# Covering a Two-Helix Patch on PasA: A Design Walkthrough

The surface at stake is a helical patch on PasA, a protein from the bacterium *Teredinibacter turnerae*. One part lies near the start of the chain and the other near its end. Greasy side chains run through the patch, with acids and bases set among them, so a binder has to bury the first and answer the charges of the second.

Target, PasA: MADNMAVRVDEHLLFAQLLLADGARSACLDGTHPQTQRAYLQAVILQLDLALVCYCGEISGAKPSSDVLGALAADIPEPGEDSRLSELRELQRNESSWLAQLGRFTNQIRKGQAPRPSPEHEASANFIAVSGATGDFWSEASLESIENIRSCLVRCIANQRDLAQEY

On the target, the greasy residues include V7, L13, L14, F15, L18, V154, I157 and A158. The acids are D10, E11 and D162, and the bases include R8, R25, R155 and R161.

The binder is an 80-residue helical miniprotein. The swaps below fall in its helix 1, its helix 3 and the loop just before helix 3.

Starting binder: SPEKTIAKGLLVLLDDEVSEEKLEKKREELKKVIEELEKKMEEVKDADPVERLEARGNYNSARRYYEFISEKIEKRRAAR

This is the structural model for those sequences.
């Protein structure tokens, strides 16, 4: 029963790994499907967010917020907060961290502002000098940057689980 | 790779028209992966935490899909 959240964490991390591998293979072989790449990037981001939600449930033993990254940023920690949650909170508060980057990606996806339309729709809009966050957003979202987020999340969880098991 | 074998097991589970023979073949492949991952988890017991997490995670998923395929085979046999 308590292992249910831990199993879900592992499954979401596996899905993220598999989706990244497929996205990288697709980009290497076909290279001409920007909508396909955006679908892979969004799918990986969502799997990593779900892994983090489940991981916070693993730590607390209770049902976590569905917006755990928002809660980490905004909530006042209770006295005696688990050190693993405190570490995640410090990361989320650091705007340059991989966790804060994940939070920005998931927030944009949840608000429906993240992916650009298909190339046909975008091209017909005469969109040459796009000023705004949309261009800046996708300049950060790449297979490489999202693989970095995945790798950091996996290492963070692995290290924290180890420390929890050392008595 | 164990990850690809696990993913192929999931694809077999999602295919409602897959033959019982293919289900049994994938279950056997997953059983071999599970045995390899049990050895891998023991080998990485003192290794880097990421290696241990990935071996355990692969084991959990392989075990889960093995059990789901077994249930699907049993349901088909009971319906005959």
């Amino acid at each position: 029963m308590a292992d249910n959240m831990a199993v879900r964490v592992d499954e979401h991390l596996l899905f993220a790994q598999l989706l990244l591998a497929d996205g990288a293979r697709s980009a290497c072989l076909d290279g001409t499907h920007p909508q396909t790449q955006r679908a892979y990037l969004q799918a990986v981001i969502l799997q990593l967010d779900l892994a983090l939600v489940c991981y916070c449930g693993e730590i607390s033993g209770a049902k976590p917020s569905s917006d755990v990254l928002g809660a980490l940023a905004a909530d006042i920690p209770e006295p005696g907060e688990d050190s693993r949650l405190s570490e995640l909170r410090e990361l989320q508060r650091n705007e340059s961290s991989w966790l804060a980057q994940l939070g920005r990606f998931t927030n944009q996806i949840r608000k429906g502002q993240a992916p650009r339309p298909s190339p046909e729709h975008e091209a017909s809009a005469n969109f040459i000098a796009v000023s705004g966050a949309t261009g800046d957003f996708w300049s950060e979202a790449s297979l490489e940057s999202i693989e970095n987020i995945r790798s950091c999340l996996v290492r963070c969880i692995a290290n924290q689980r180890d420390l929890a098991q050392e008595y | 790779s164990p990850e690809k074998t696990i993913a192929k097991g999931l694809l077999v589970l999602l295919d409602d028209e897959v033959s019982e023979e293919k289900l049994e073949k994938k279950r056997e492949e997953l059983k071999k992966v599970i045995e390899e991952l049990e050895k891998k988890m023991e080998e990485v017991k003192d290794a880097d935490p990421v290696e241990r997490l990935e071996a355990r995670g692969n084991y959990n998923s392989a075990r889960r899909y093995y059990e789901f395929i077994s249930e699907k085979i049993e349901k088909r046999r009971a319906a005959r």

All structures and all outcomes here are computed, not measured. The starting design has no settled placement on the target, so at first nobody can say what its residues touch. Each candidate is built on the best design so far, which for now is this one.

## D48W with R52E

D48 sits in the loop before helix 3, and R52 sits near the start of that helix. The first swap trades an acid for a large aromatic, the second a base for an acid. Neither old residue has a dependable contact to report.

With D48W and R52E applied, binding to the target is presumably reduced, and the starting design stays in place. The new side chains have no reliable contacts either, so the model doesn't explain the drop or divide it between the two.

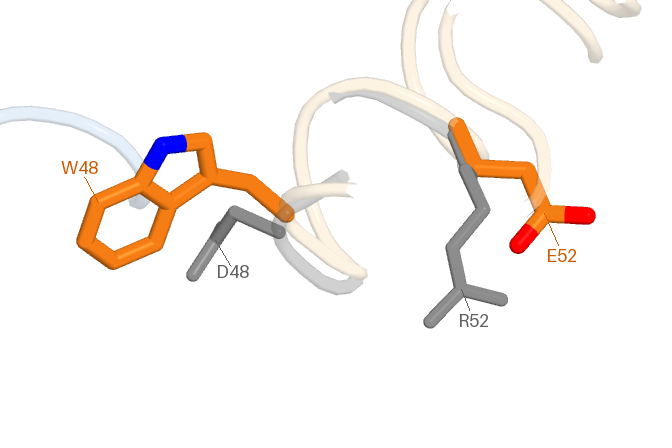
D48W and R52E on the binder, with the old side chains gray and the new ones orange; no target residue, which would be blue, is close enough to be drawn. These views use one predicted model apiece and draw its polar contacts as dashes; the text counts only contacts that most of the models share.

## L10V with D48W

L10 is a greasy residue in helix 1, and valine is a smaller version of the same chemistry. D48W returns alongside it. The old residues still have no defined partners.

Against the target, this variant is predicted to perform worse than the best design so far, which is kept. The placement remains uncertain, so the contacts give no reason, and the two swaps can't be separated.

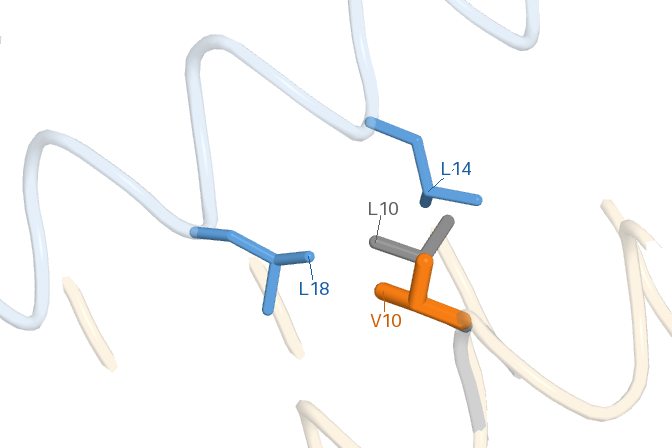
L10V on the binder, near L14 and L18 of the target.

## R64K

R64 lies in the second half of helix 3. Lysine keeps the positive charge but loses arginine's broad, flat end group, which can form more hydrogen bonds. What R64 touches is unresolved at this stage.

With R64K installed, the binder is expected to prove an inferior binder, and the swap is dropped. Lysine gains no clear contact. The lost hydrogen-bonding capacity may matter, but the model can't confirm it.

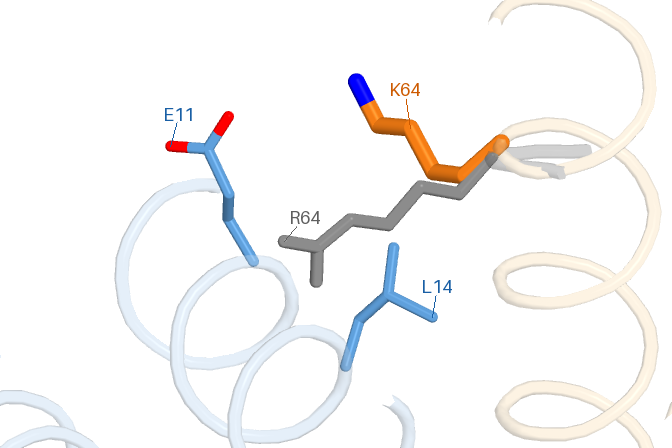
R64K on the binder, near E11 and L14 of the target.

## V50A

V50 is near the start of helix 3. Alanine trims this greasy side chain to a single methyl group. No trusted contact is known for the valine.

The V50A variant is predicted to bind the target worse, so V50 stays. Alanine has no dependable contact. A smaller side chain has less greasy surface to bury, which is a plausible reason but not a demonstrated one.

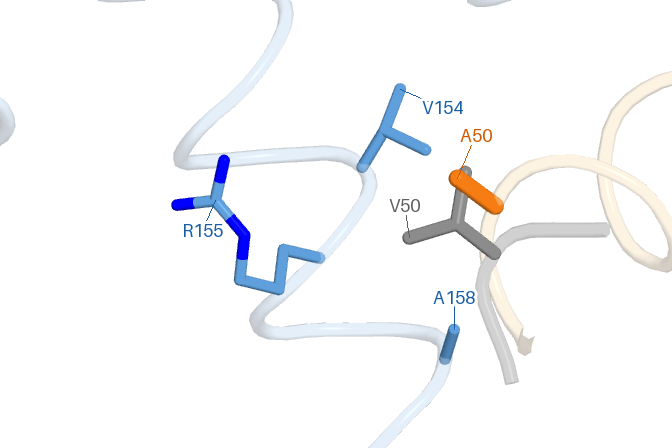
V50A on the binder, near V154, R155 and A158 of the target.

## E3Q with L10A

Both residues are in helix 1. E3Q removes a negative charge while keeping a similar shape, and L10A cuts a leucine down to alanine. Neither old side chain has an assigned partner.

E3Q and L10A in the binder, compared with the best design so far, produce looser predicted binding, and neither is carried forward. The placement is still unclear. L10 has now been shortened in two losing candidates, each time with a companion swap, so its own share is unknown.

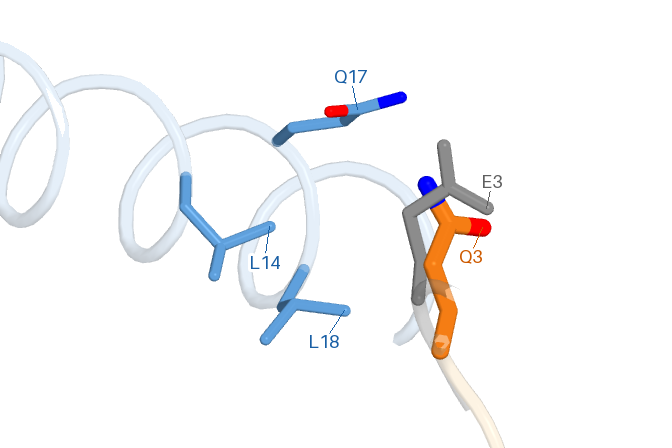
E3Q on the binder, near L14, Q17 and L18 of the target.

## E54H with Y65R

Both positions are in helix 3. E54H replaces an acid with a mostly neutral ring, and Y65R replaces an aromatic that carries a hydroxyl with a positively charged chain. No contacts can be assigned to the originals.

With E54H and Y65R applied, binding to the target is presumably reduced, and both are set aside. The new residues have no clear partners, so the cause stays open.

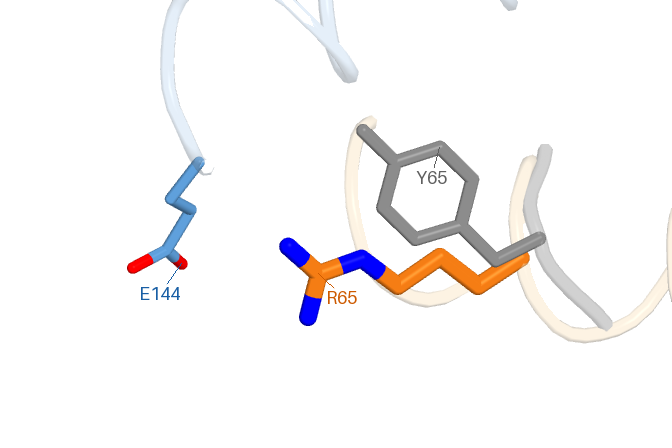
Y65R on the binder, near E144 of the target.

## V50Y with S61M

V50Y puts a large aromatic near the start of helix 3. S61M, further along the same helix, turns a small polar residue into a long, flexible, greasy one. Neither original has a known contact.

Against the target, this variant is predicted to perform worse than the best design so far, which again stays. The model offers no firm contacts to explain it. V50 has now lost out both to a smaller residue and to a larger one, though the larger one came with S61M.

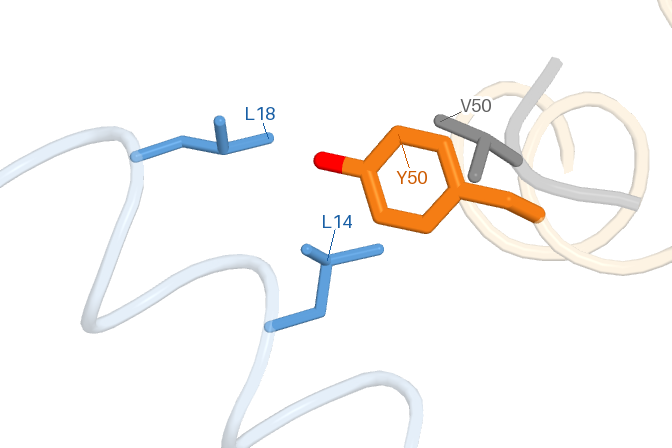
V50Y on the binder, near L14 and L18 of the target.

## S61I

Here position 61 changes alone, from serine to isoleucine, a compact, branched, greasy side chain. As before, the serine has no defined contact.

With S61I installed, the binder is expected to prove a far superior binder, and it becomes the best design so far. I61 now rests against D10, E11 and L14 of the target. The likely gain is greasy surface buried against L14, where serine had little to offer.

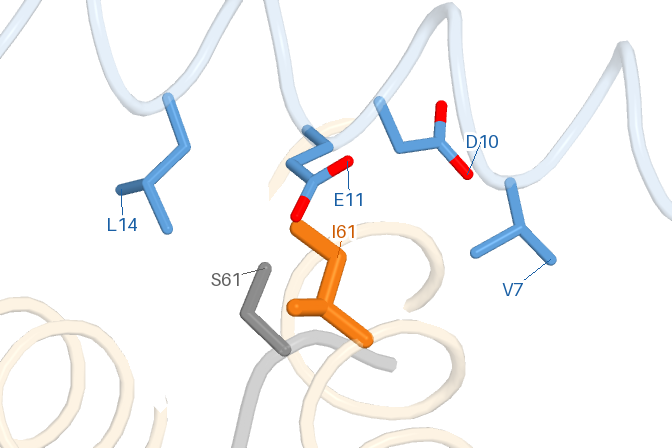
S61I on the binder, beside V7, D10, E11 and L14 of the target.

## P49K with L53F

With the binder now placed, old contacts can be named. P49, at the start of helix 3, touches A158 and D162 of the target. L53, one turn on, touches I157 and A158. The swaps bring in a positive charge and a larger aromatic.

The P49K, L53F variant is predicted to bind the target far worse, so both are dropped. Yet K49 forms a hydrogen bond to N159 and a salt bridge with D162, and F53 reaches L13, V154, I157, A158 and R161. Binder E54 also gains a salt bridge with R150. One visible cost is the salt bridge between binder R52 and D162, possibly because K49 competes for the same acid.

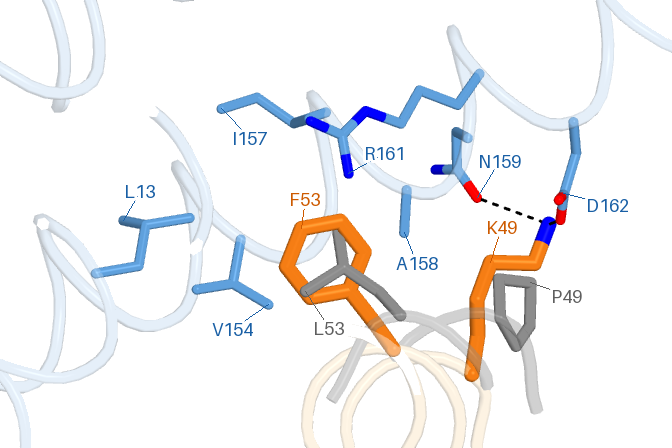
P49K and L53F on the binder, among L13, V154, I157, A158, N159, R161 and D162 of the target.

## P49K

The lysine is now tried alone, giving up the proline's contacts with A158 and D162.

P49K in the binder, compared with the best design so far, produces much looser predicted binding, and P49 stays. The model no longer settles on a placement. Losing the proline's compact greasy surface may contribute, and a charge facing D162 evidently doesn't make up for it.

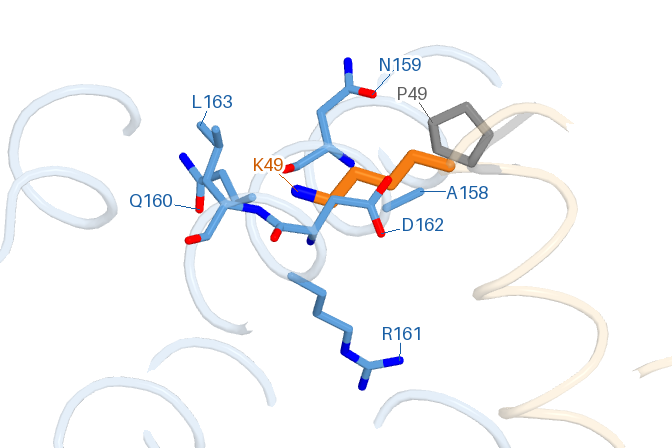
P49K on the binder, near A158 through L163 of the target.

## L53F

Now the phenylalanine is tried alone, in place of a leucine that touches I157 and A158.

With L53F applied, binding to the target is presumably much reduced, and the leucine is kept. F53 nevertheless touches more of the target: L13, V154, I157, A158 and R161. The contacts don't explain this result.

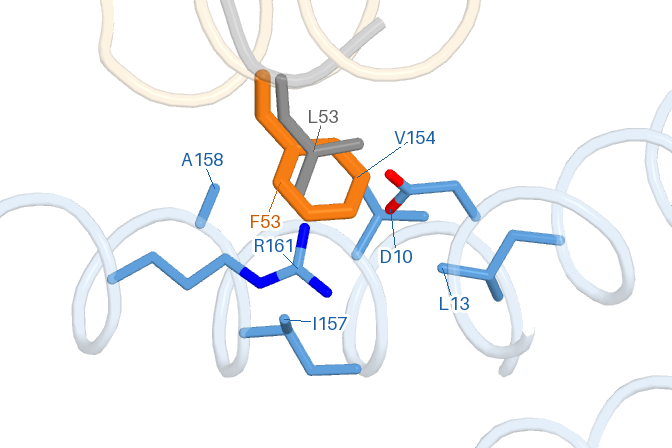
L53F on the binder, among D10, L13, V154, I157, A158 and R161 of the target.

## R52M

R52, near the start of helix 3, forms a salt bridge with D162 of the target. Methionine is also long, but it is uncharged.

Against the target, the R52M variant is predicted to perform far worse than the best design so far, so R52 stays. M52 has no dependable contact. The likely reason is that an uncharged side chain can't answer D162.

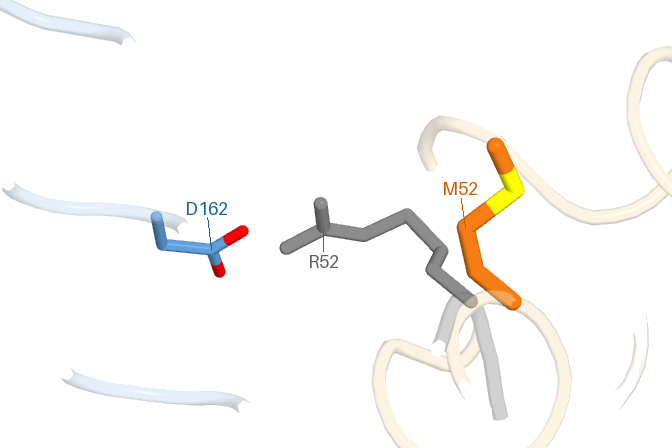
R52M on the binder, near D162 of the target.

## L53F with R64K

L53 touches I157 and A158, while R64 rests on V7 near the start of the target. Both swaps have appeared before, but not together.

With L53F and R64K installed, the binder is expected to prove a far inferior binder, and neither is kept. F53 makes the same wide set of contacts as before, and K64 still rests on V7. Since L53F alone fared just as badly in kind, this result says little about R64K.

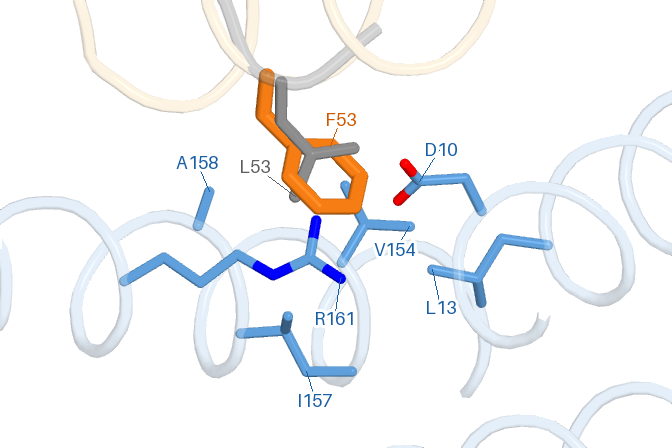
L53F on the binder, among D10, L13, V154, I157, A158 and R161 of the target.

## L53F with F68E

L53F appears again, this time with F68E. F68 lies further along helix 3 and has no lasting contact with the target, and the swap turns it from a greasy aromatic into an acid.

The L53F, F68E variant is predicted to bind the target better, and it becomes the best design so far. F53 contacts L13, V154, I157, A158 and R161, while E68, like F68, touches nothing consistently. L53F alone was predicted to be much worse, so F68E makes the difference in this pairing. Removing an exposed greasy ring may help, but the contacts don't show how.

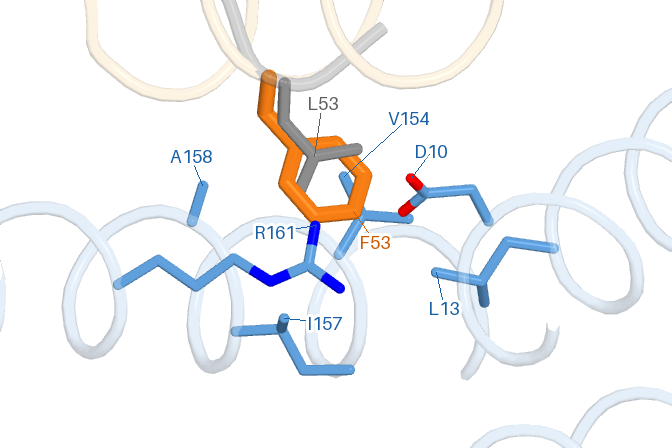
L53F on the binder, among D10, L13, V154, I157, A158 and R161 of the target.

## D48W with F53E

D48 now has a visible role, a salt bridge with R155 of the target. F53 covers L13, V154, I157, A158 and R161. The swaps put an aromatic in the loop and an acid in the greasy pocket.

D48W and F53E in the binder, compared with the best design so far, produce much looser predicted binding, and both are rejected. W48 finds no lasting partner. E53 gains a salt bridge with R161 but sits near D10, another acid, and loses L13 and I157. Elsewhere, N60 and E54 pick up polar contacts with D10 and R150, while L10, P49 and R64 lose theirs with F15, A158 and N4. Lost charge pairing and lost greasy contact both fit the drop, but the two swaps can't be separated.

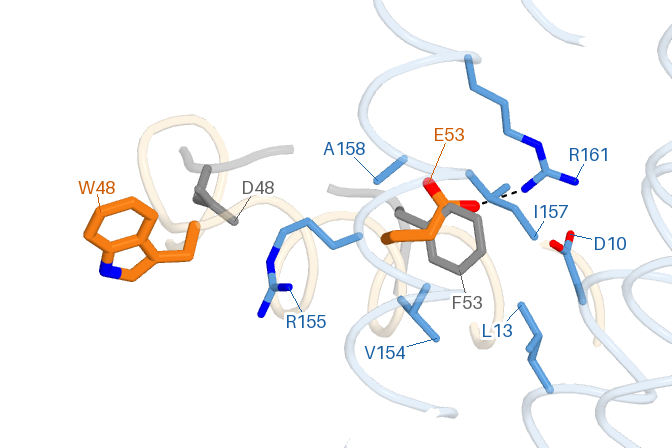
D48W and F53E on the binder, among D10, L13, V154, R155, I157, A158 and R161 of the target.

## R52K with N58L

R52 holds its salt bridge with D162. N58, in the middle of helix 3, only grazes L14. One swap exchanges a base for another base, and the other replaces a polar side chain with a greasy one.

With R52K and N58L applied, binding to the target is presumably enhanced, and this candidate becomes the best design so far. K52 keeps the salt bridge with D162, and L58 now sits firmly against L14. Greasy contact at L14 is a likely contributor, though neither swap was tested alone.

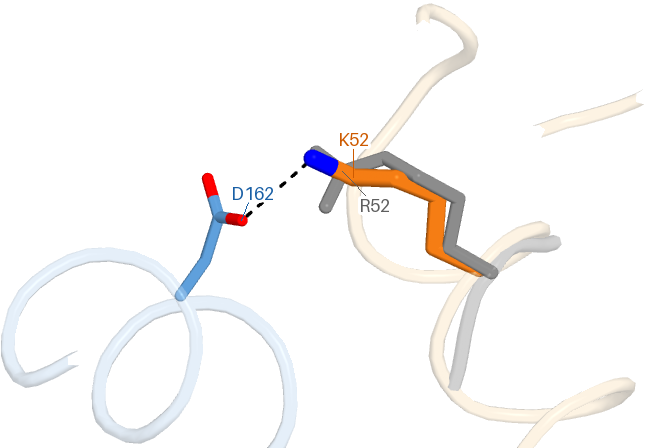
R52K on the binder, facing D162 of the target.

## The design that comes out on top

The last candidate is the overall best, predicted to be far better than the start, with a confidently modelled interface. It carries R52K, L53F, N58L, S61I and F68E.

Final binder: SPEKTIAKGLLVLLDDEVSEEKLEKKREELKKVIEELEKKMEEVKDADPVEKFEARGLYNIARRYYEEISEKIEKRRAAR

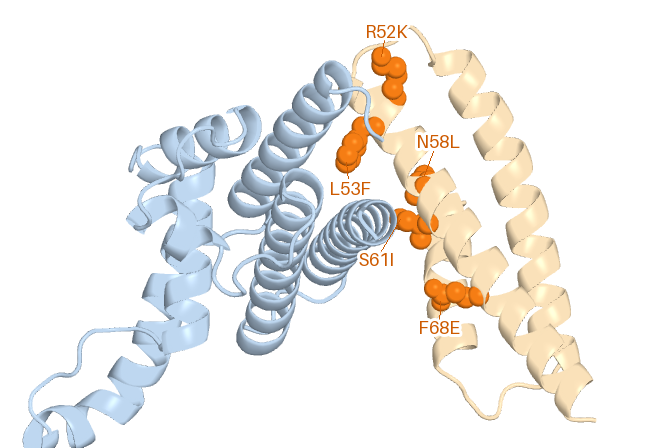
The whole final complex, with the target pale blue, the binder pale orange and the side chains that differ from the start shown as orange spheres.

## What this target wants from a binder

The predictions favor a helix 3 that is greasy in the middle and charged where the target is charged. Position 61 has the clearest support: isoleucine, against D10, E11 and L14. Leucine at 58 adds to the cover on L14, though it was only tried alongside R52K.

Position 53 suits a large greasy residue over L13, V154, I157 and A158, but phenylalanine is favored only together with F68E. More contacts alone don't guarantee a better prediction.

Position 52 wants a positive charge facing D162. Lysine and arginine both make that salt bridge, and methionine does not. Position 49 favors proline over lysine, even though D162 is nearby.

Other advice is more tentative. Keep D48, which pairs with R155, since tryptophan lost there every time, though always with a companion swap. Keep V50 against R155, L10 against F15, R64 near N4 and V7, and Y65 beside E11. Above all, the predictions advise against an acid near D10, an uncharged residue facing D162, and trading a compact greasy contact for a charge.